Reading a Binder's Interface on an Antibiotic Biosynthesis Monooxygenase, Mutation by Mutation

Our target is an antibiotic biosynthesis monooxygenase from Sulfobacillus, and the sequence shown may be only one domain of it.

Target sequence: MVVLTAHYVTRPEDTDAILTDLATMTELVRMHEPGCAEYRVLRRVDQPHELLLYEAYQDQAALEAHSATAYFQEIVLGRIVPRLISRERTLWTVAGDPV

The binder is a minibinder of 80 residues, a small helical protein.

Starting binder sequence: QLELNLSEEDIEQVKEYALKQFDKYEKEGKNREIARRFKELFLKYMKEDPAKAFYLFDLFELYIDSGQVEKALETLKEFQ

Predicted structure:
Amino acid sequence: MVVLTAHYVTRPEDTDAILTDLATMTELVRMHEPGCAEYRVLRRVDQPHELLLYEAYQDQAALEAHSATAYFQEIVLGRIVPRLISRERTLWTVAGDPV
Amino acid sequence: QLELNLSEEDIEQVKEYALKQFDKYEKEGKNREIARRFKELFLKYMKEDPAKAFYLFDLFELYIDSGQVEKALETLKEFQ
């Protein structure tokens, strides 16, 4: 299992539009990506313009398939990322799994 | 002017998507010259100020997708 966390810092005026786009992404992933076990959007309690995406994929191929979808390109690359103040992604494995 | 603090990988991925979109609109023919001019400005700003380039791309898609050709032309004049 490959886990990705993505920390988004948004401008406060953009946060709601980005959350709407992420809700659309969540539904598309649920409908089209059986290799994605979790796709969760979290909002920071004390800094509500900061978001954390928790994404779990069965393997590296499932993660790569996610990034290759037309809707990822259109929504994430075309709408979300260019509006972020920053985006920091970190990859994780389940503790004890082979690297 | 928009300020971005994105990784080089993120900037490159957005740049590649934007270039693909400009090429698509140029090939579809209806707004060929506008798409070509936006692409030239986009590439210029990608070297100097990526935040401005991304803003330019957002305006291009907004105005072309909504048929606002005159606003697209005004944007080109503003960013010259």

Every structure here is a computed model, and every effect on binding comes from a computational score of the interface, not from an experiment.

What does the site look like? It joins a target helix, running from Gln73 to Arg83, to a strand from Ile85 to Arg89. Leu77, Val81, Pro82 and Ile85 offer greasy surface; Arg79, Arg83, Arg87 and Arg89 offer positive charge. The binder meets the strand with its N-terminal loop, where Asn5 pairs backbone to backbone with Ile85. From its helix 1, Glu9 and Asp10 form salt bridges with the arginines, while Gln13, Val14 and Tyr17 pack along the target helix. From its helix 3, Phe54 covers Pro82 and Asp58 forms a salt bridge with Arg83.

At each step we mutate the best design so far, which we call the template.

Step 1. What is the net effect on binding when the template takes valine in place of Asp58 and arginine in place of Asp65, both on binder helix 3? Result: a large predicted net gain in binding, so this design becomes the template. Asp58 gives up its salt bridge with target Arg83, and Val58 packs on Pro82 and Arg83 instead. Asp65 had no steady contact; Arg65 forms a salt bridge with target Glu74. Asn5 also gains contacts with Ser86 and Arg87. A likely reason is that a greasy side chain suits Pro82 and a positive one suits Glu74, though the two mutations are not separated.

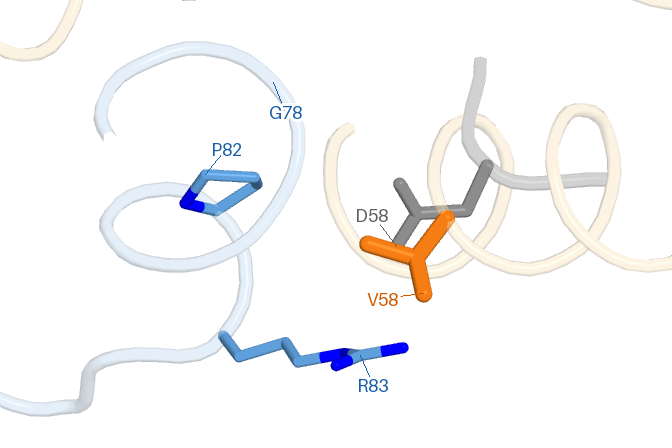
Valine in place of binder Asp58, near target Gly78, Pro82 and Arg83, with the old side chain gray, the new one orange and the target blue. These views use one predicted model apiece and draw its polar contacts as dashes; a bond that most other predictions lack is treated as absent in the text.

Step 2. Hypothetically, would arginine in place of Tyr55 on helix 3, together with isoleucine in place of Val69 on helix 4, make this binder better or worse at binding the target? Result: much worse, by prediction, and the template stays. Neither Tyr55 nor Val69 has a steady target contact, and the model of the variant is too uncertain to show what the new residues do. The contacts therefore do not explain the drop, and we cannot say which mutation causes it.

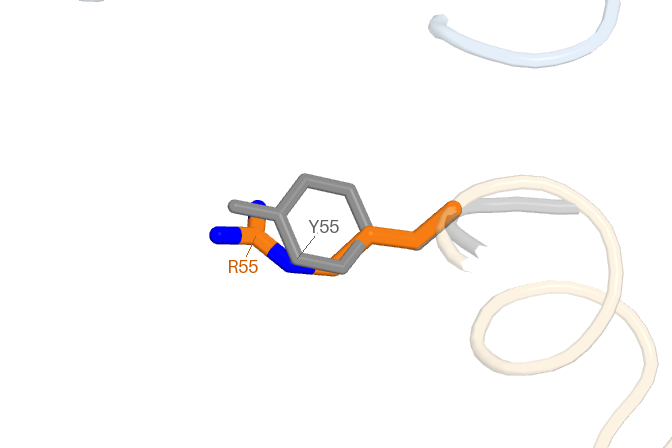
Arginine in place of binder Tyr55, laid onto the earlier design's pose, with no target residue close enough to draw.

Step 3. Classify the effect on binding of aspartate in place of Glu33, on helix 2, combined with arginine in place of Tyr55: increased, decreased or unchanged? Result: decreased, and strongly so, according to the prediction; the template is kept. Glu33 and Tyr55 both lie away from steady target contact. Aspartate even keeps the negative charge of glutamate, one carbon shorter. Again the variant has no trustworthy modelled pose, so the cause stays open.

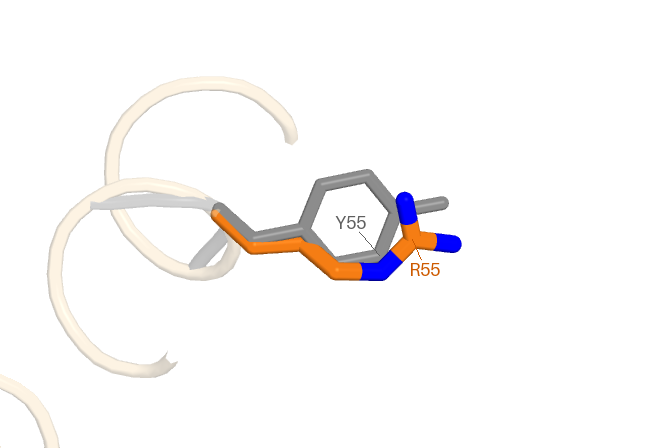
Arginine in place of binder Tyr55, laid onto the earlier design's pose, with no target residue close enough to draw.

Step 4. Does aspartate in place of Leu2, in the N-terminal loop, along with tryptophan in place of Phe57 on helix 3, weaken the interaction between binder and target? Result: no, the interaction is predicted to be essentially unaffected, and the template does not change. Phe57 packs on target Gly78; Trp57 hydrogen-bonds to the backbone of Gly78 and packs on Pro82. Leu2 had only a marginal touch on Arg11 and Ile85, and Asp2 has none. Meanwhile Leu4 loses its packing on Ile85, and Asn5 loses contacts with Ser86 and Arg87. Perhaps the gains on the helix and the losses in the loop cancel.

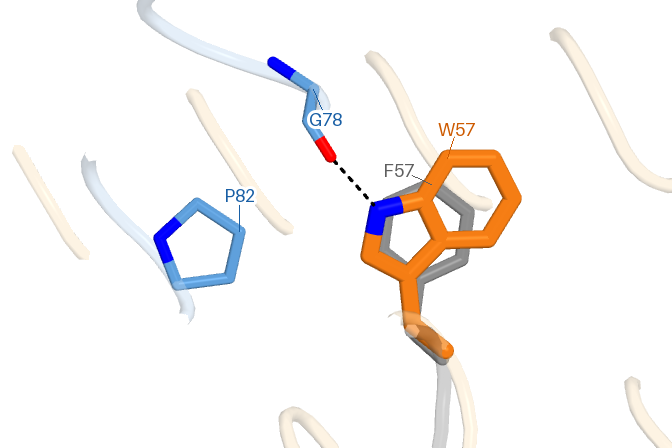
Tryptophan in place of binder Phe57, near target Gly78 and Pro82.

Step 5. When you have a moment, how does the variant with asparagine in place of Glu3 and isoleucine in place of Val14 compare with the template in its affinity for the target? Result: it is predicted to fall far short, so the template stands. Glu3, in the loop, only grazes target Ile85. Val14, on helix 1, packs on Val81 and Pro82. Isoleucine is just as greasy but larger, and the extra bulk may be unwelcome there. That is a guess, since the variant's pose is not reliable and both mutations came together.

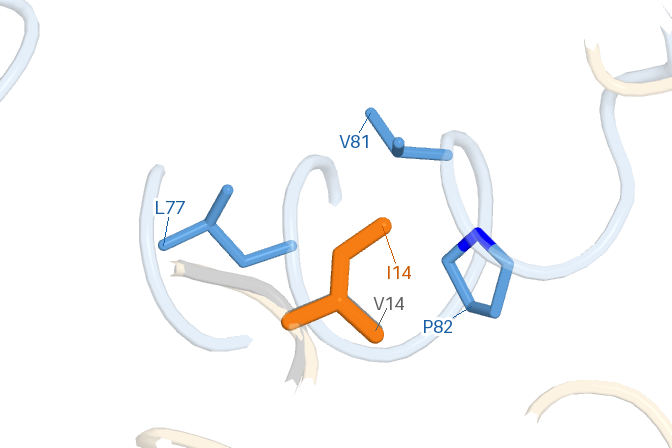
Isoleucine in place of binder Val14, laid onto the earlier design's pose, near target Leu77, Val81 and Pro82.

Step 6. True or false: relative to the template, phenylalanine in place of Asn5 in the loop, with glutamate in place of Ala51 on helix 3, would favor binding to the target? Result: false; it is predicted to disfavor binding heavily, and the template remains. Glu51 does gain a salt bridge with target Arg11. But Asn5 had backbone pairing with Ile85 and Arg87 and hydrogen bonds to Ser86 and Glu88, and Phe5 merely brushes the strand. The likely reason is that a bulky aromatic ring replaces a small polar side chain where the loop runs close to the target.

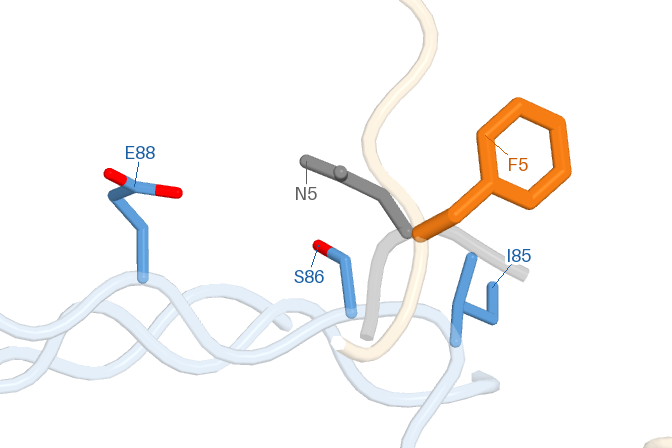
Phenylalanine in place of binder Asn5, near target Ile85, Ser86 and Glu88.

Step 7. What is the net effect on binding of asparagine in place of Glu16, on helix 1, and leucine in place of Arg37, on helix 2? Result: no net effect is predicted, and the template carries on unaltered. Neither position has a steady target contact before or after. Both mutations remove a charge, and that probably matters little where no target residue is there to feel it.

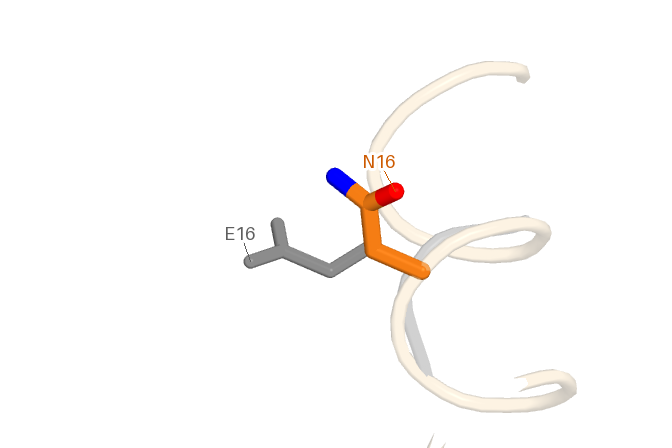
Asparagine in place of binder Glu16, with no target residue close enough to draw.

Step 8. Hypothetically, would arginine in place of Tyr55 and tryptophan in place of Phe57, neighbors on helix 3, make this binder better or worse at binding the target? Result: better, the prediction says, and this variant becomes the new template. Arg55 still has no steady target contact. Trp57 replaces Phe57's packing on Gly78 with a hydrogen bond to that residue's backbone, and packs on Pro82. Tryptophan's larger, partly polar ring may be the reason, although the pair was tried together.

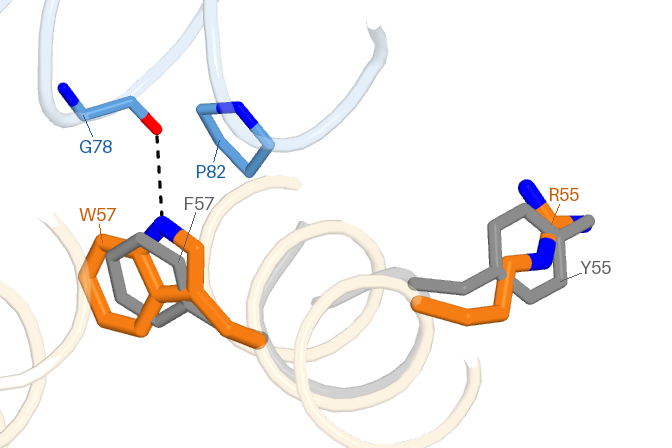
Tryptophan in place of binder Phe57 and arginine in place of Tyr55, near target Gly78 and Pro82.

Step 9. Classify the effect on binding of lysine in place of Glu3, in the loop, with methionine in place of Lys20, at the end of helix 1: increased, decreased or unchanged? Result: unchanged, as far as the prediction can tell, so the template stays. Lys3 grazes target Ile85 just as Glu3 did, and position 20 has no steady contact with either side chain. Reversing a charge probably costs little when it has no firm partner.

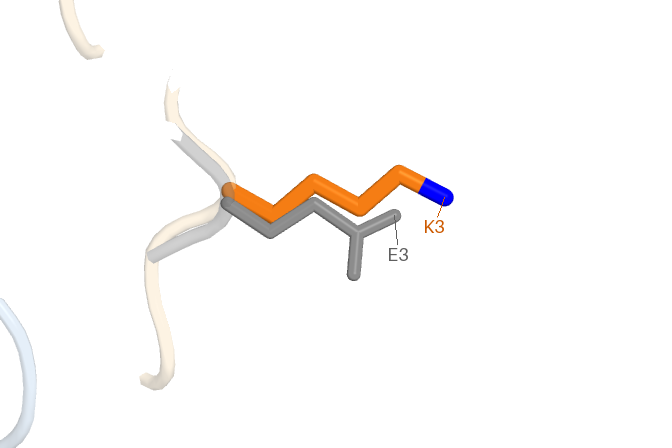
Lysine in place of binder Glu3, with no target residue close enough to draw.

Step 10. Does phenylalanine in place of Leu6, combined with threonine in place of Gln13, weaken the interaction between binder and target? Result: yes, it is predicted to weaken it greatly, and the template is retained. Leu6, in the loop, packs on Val81, Ser86 and Arg87; Gln13, on helix 1, packs on Leu77. The variant gives no dependable pose. One possible reason is size, with phenylalanine too large for leucine's place and threonine too short to cover Leu77, but the two are not separated.

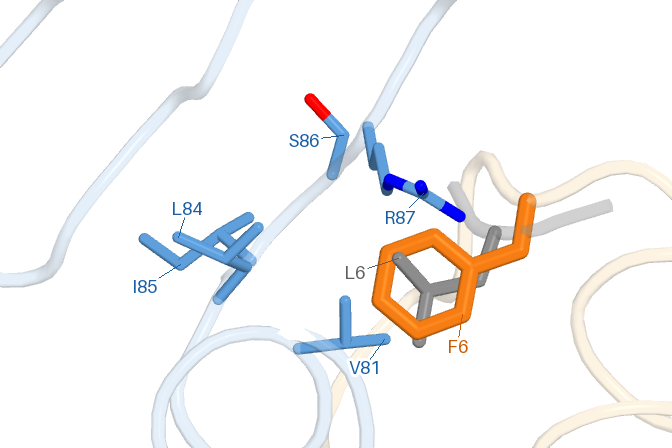
Phenylalanine in place of binder Leu6, near target Val81, Leu84, Ile85, Ser86 and Arg87.

Step 11. When you have a moment, how does the variant with isoleucine in place of Leu4 and glutamate in place of Leu6, both in the loop, compare with the template in affinity? Result: it falls far short in the prediction, and the template holds. Glu6 finds partners: a salt bridge with target Arg89 and side-chain hydrogen bonds to the backbone of Glu88 and Arg89. Yet the whole pose shifts, Leu4's packing on Ile85 goes, and Asn5 loses its pairing with Ile85 and its contacts with Ser86. New charge contacts seem not to repay the lost greasy packing.

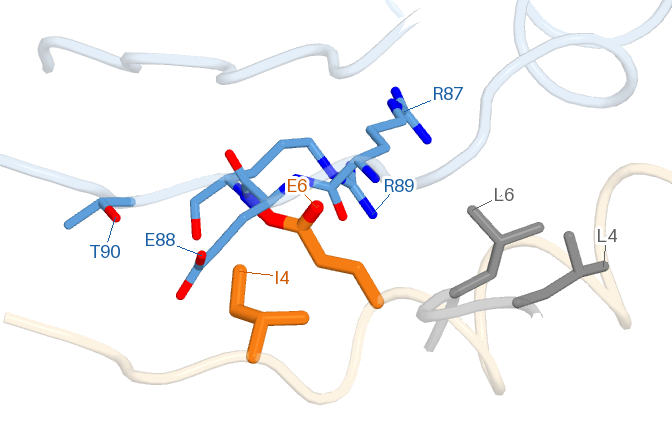
Glutamate in place of binder Leu6 and isoleucine in place of Leu4, with the old binder laid onto the new pose, near target Arg87, Glu88 and Arg89.

Step 12. True or false: relative to the template, leucine in place of Arg37 on helix 2, with tyrosine in place of Phe79 on helix 4, would favor binding to the target? Result: false; binding is predicted to be unaffected, and the template is left alone. Neither residue has a steady target contact, old or new. Being away from the interface is the likely reason that these changes in charge and polarity go unnoticed.

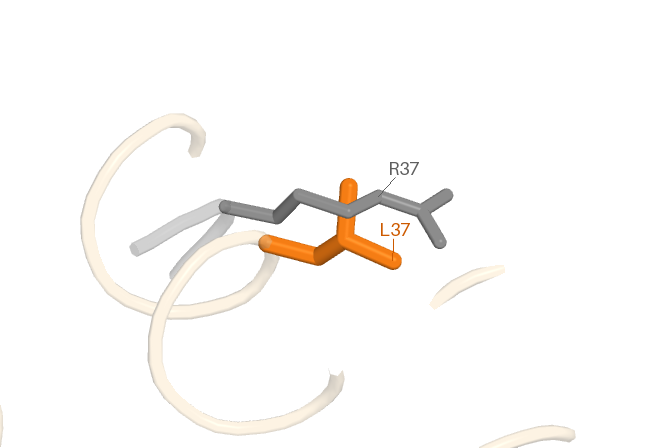
Leucine in place of binder Arg37, with no target residue close enough to draw.

Step 13. What is the net effect on binding when tyrosine stands in place of Phe54 and also in place of Arg65, both on helix 3? Result: a large net loss, by prediction, so the template is unchanged. Phe54 packs on target Pro82, while Arg65 in this template lies near Arg79, a like charge. The variant's pose cannot be trusted. Tyrosine's hydroxyl may sit poorly against greasy Pro82, but the share of each mutation is unknown.

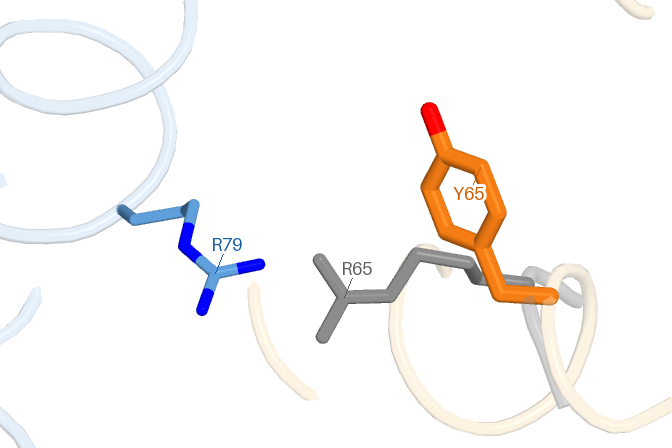
Tyrosine in place of binder Arg65, laid onto the earlier design's pose, near target Arg79.

Step 14. Hypothetically, would asparagine in place of Leu6 and methionine in place of Glu9 make this binder better or worse at binding the target? Result: much worse, the prediction suggests, and the template remains. Leu6 packs on Val81, Ser86 and Arg87, and Glu9, on helix 1, forms a salt bridge with Arg89. The new pose is unclear. Still, asparagine is polar where leucine was greasy, and methionine has no charge to offer Arg89, so either loss could contribute.

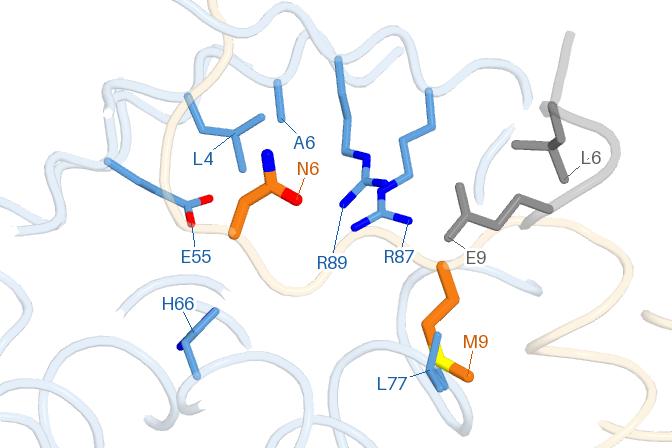
Asparagine in place of binder Leu6 and methionine in place of Glu9, laid onto the earlier design's pose, near target Leu77, Arg87 and Arg89.

Step 15. Classify the effect on binding of aspartate in place of Asn5, with methionine in place of Val14: increased, decreased or unchanged? Result: decreased, with a large predicted drop, and the template persists. Asp5 forms a salt bridge with target Arg89, but the pairing with Ile85 and the contacts with Ser86 are gone. Met14 packs on Leu77 as well as Val81 and Pro82. Leu6 loses Ser86 and Arg87. The added charge may draw the loop toward Arg89 at the expense of its better fit.

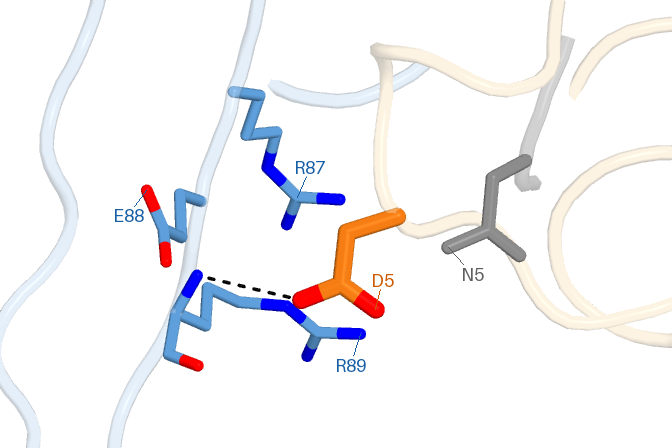
Aspartate in place of binder Asn5, with the old binder laid onto the new pose, near target Arg87, Glu88 and Arg89.

Step 16. Does proline in place of Glu8 and glutamate in place of Gln13, both on helix 1, weaken the interaction between binder and target? Result: no, the interaction is essentially unaffected in the prediction, and the template is not replaced. Position 8 has no steady contact either way. Glu13 packs on Leu77 as Gln13 did, probably because the two side chains are so similar in size. Asn5 loses its contacts with Ser86 and its pairing with Arg87, while Asp10 gains packing on Val81.

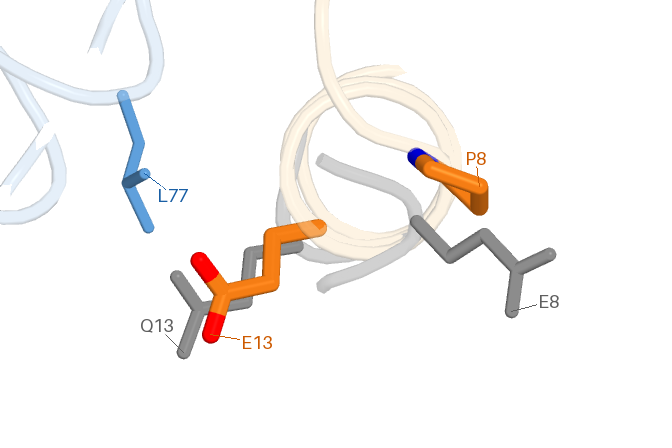
Glutamate in place of binder Gln13 and proline in place of Glu8, near target Leu77.

Step 17. When you have a moment, how does the variant with leucine in place of both Asn5 and Phe54 compare with the template in affinity for the target? Result: it matches the template closely, by prediction, and so does not displace it. Leu5 loses the hydrogen bonds to Ser86 and Glu88 but keeps the backbone pairing with Ile85 and packs on it. Leu54 still packs on Pro82. Greasy contact probably makes up for what is lost.

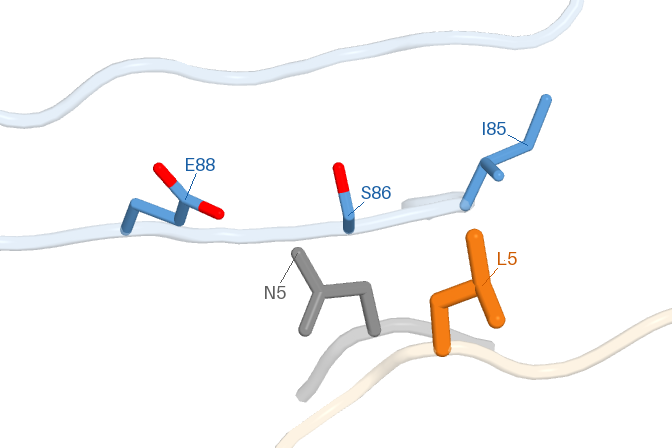
Leucine in place of binder Asn5, near target Ile85, Ser86 and Glu88.

The best design overall is therefore the template from step 8, with Arg55, Trp57, Val58 and Arg65. It is predicted to bind far better than the starting design.

Final binder sequence: QLELNLSEEDIEQVKEYALKQFDKYEKEGKNREIARRFKELFLKYMKEDPAKAFRLWVLFELYIRSGQVEKALETLKEFQ

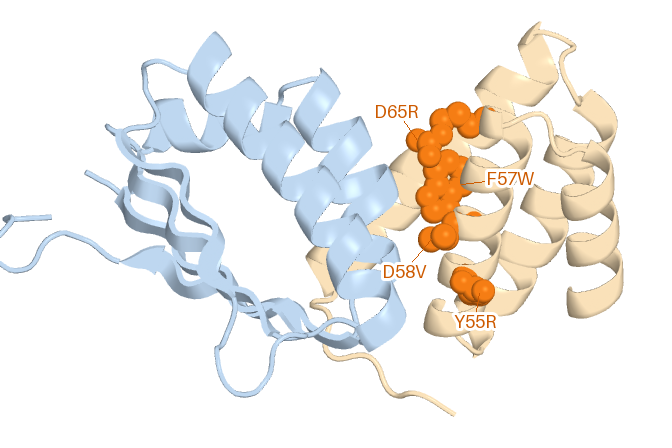
The whole final complex, with the target pale blue, the binder pale orange and the side chains that differ from the start shown as orange spheres.

What does this target want from a binder? The predictions favor a greasy face on helix 3 against Pro82: phenylalanine or leucine at position 54, tryptophan at 57 and valine at 58. In the loop they favor leucine at 6, where phenylalanine, glutamate and asparagine each came with a large loss, though always beside a second mutation. Position 5 seems to need its backbone pairing with Ile85 more than any one side chain: asparagine and leucine keep it, while the phenylalanine and aspartate variants lose it and fare badly.

On helix 1, valine at 14 looks the safest choice, and glutamine or glutamate at 13 can cover Leu77. Acids at 9 and 10 suit Arg89 and Arg87, though only position 9 was tested, and not alone. Arginine at 65 arrived with a large gain, but its contact with Glu74 gives way to a place near Arg79, so its value is uncertain.

What should we avoid? Bulk or new charge in the loop, even when it finds an arginine to pair with. Positions 16, 20 and 37, away from steady contact, appear tolerant, but steps 2 and 3 warn that mutations without visible contacts can still coincide with a large predicted loss.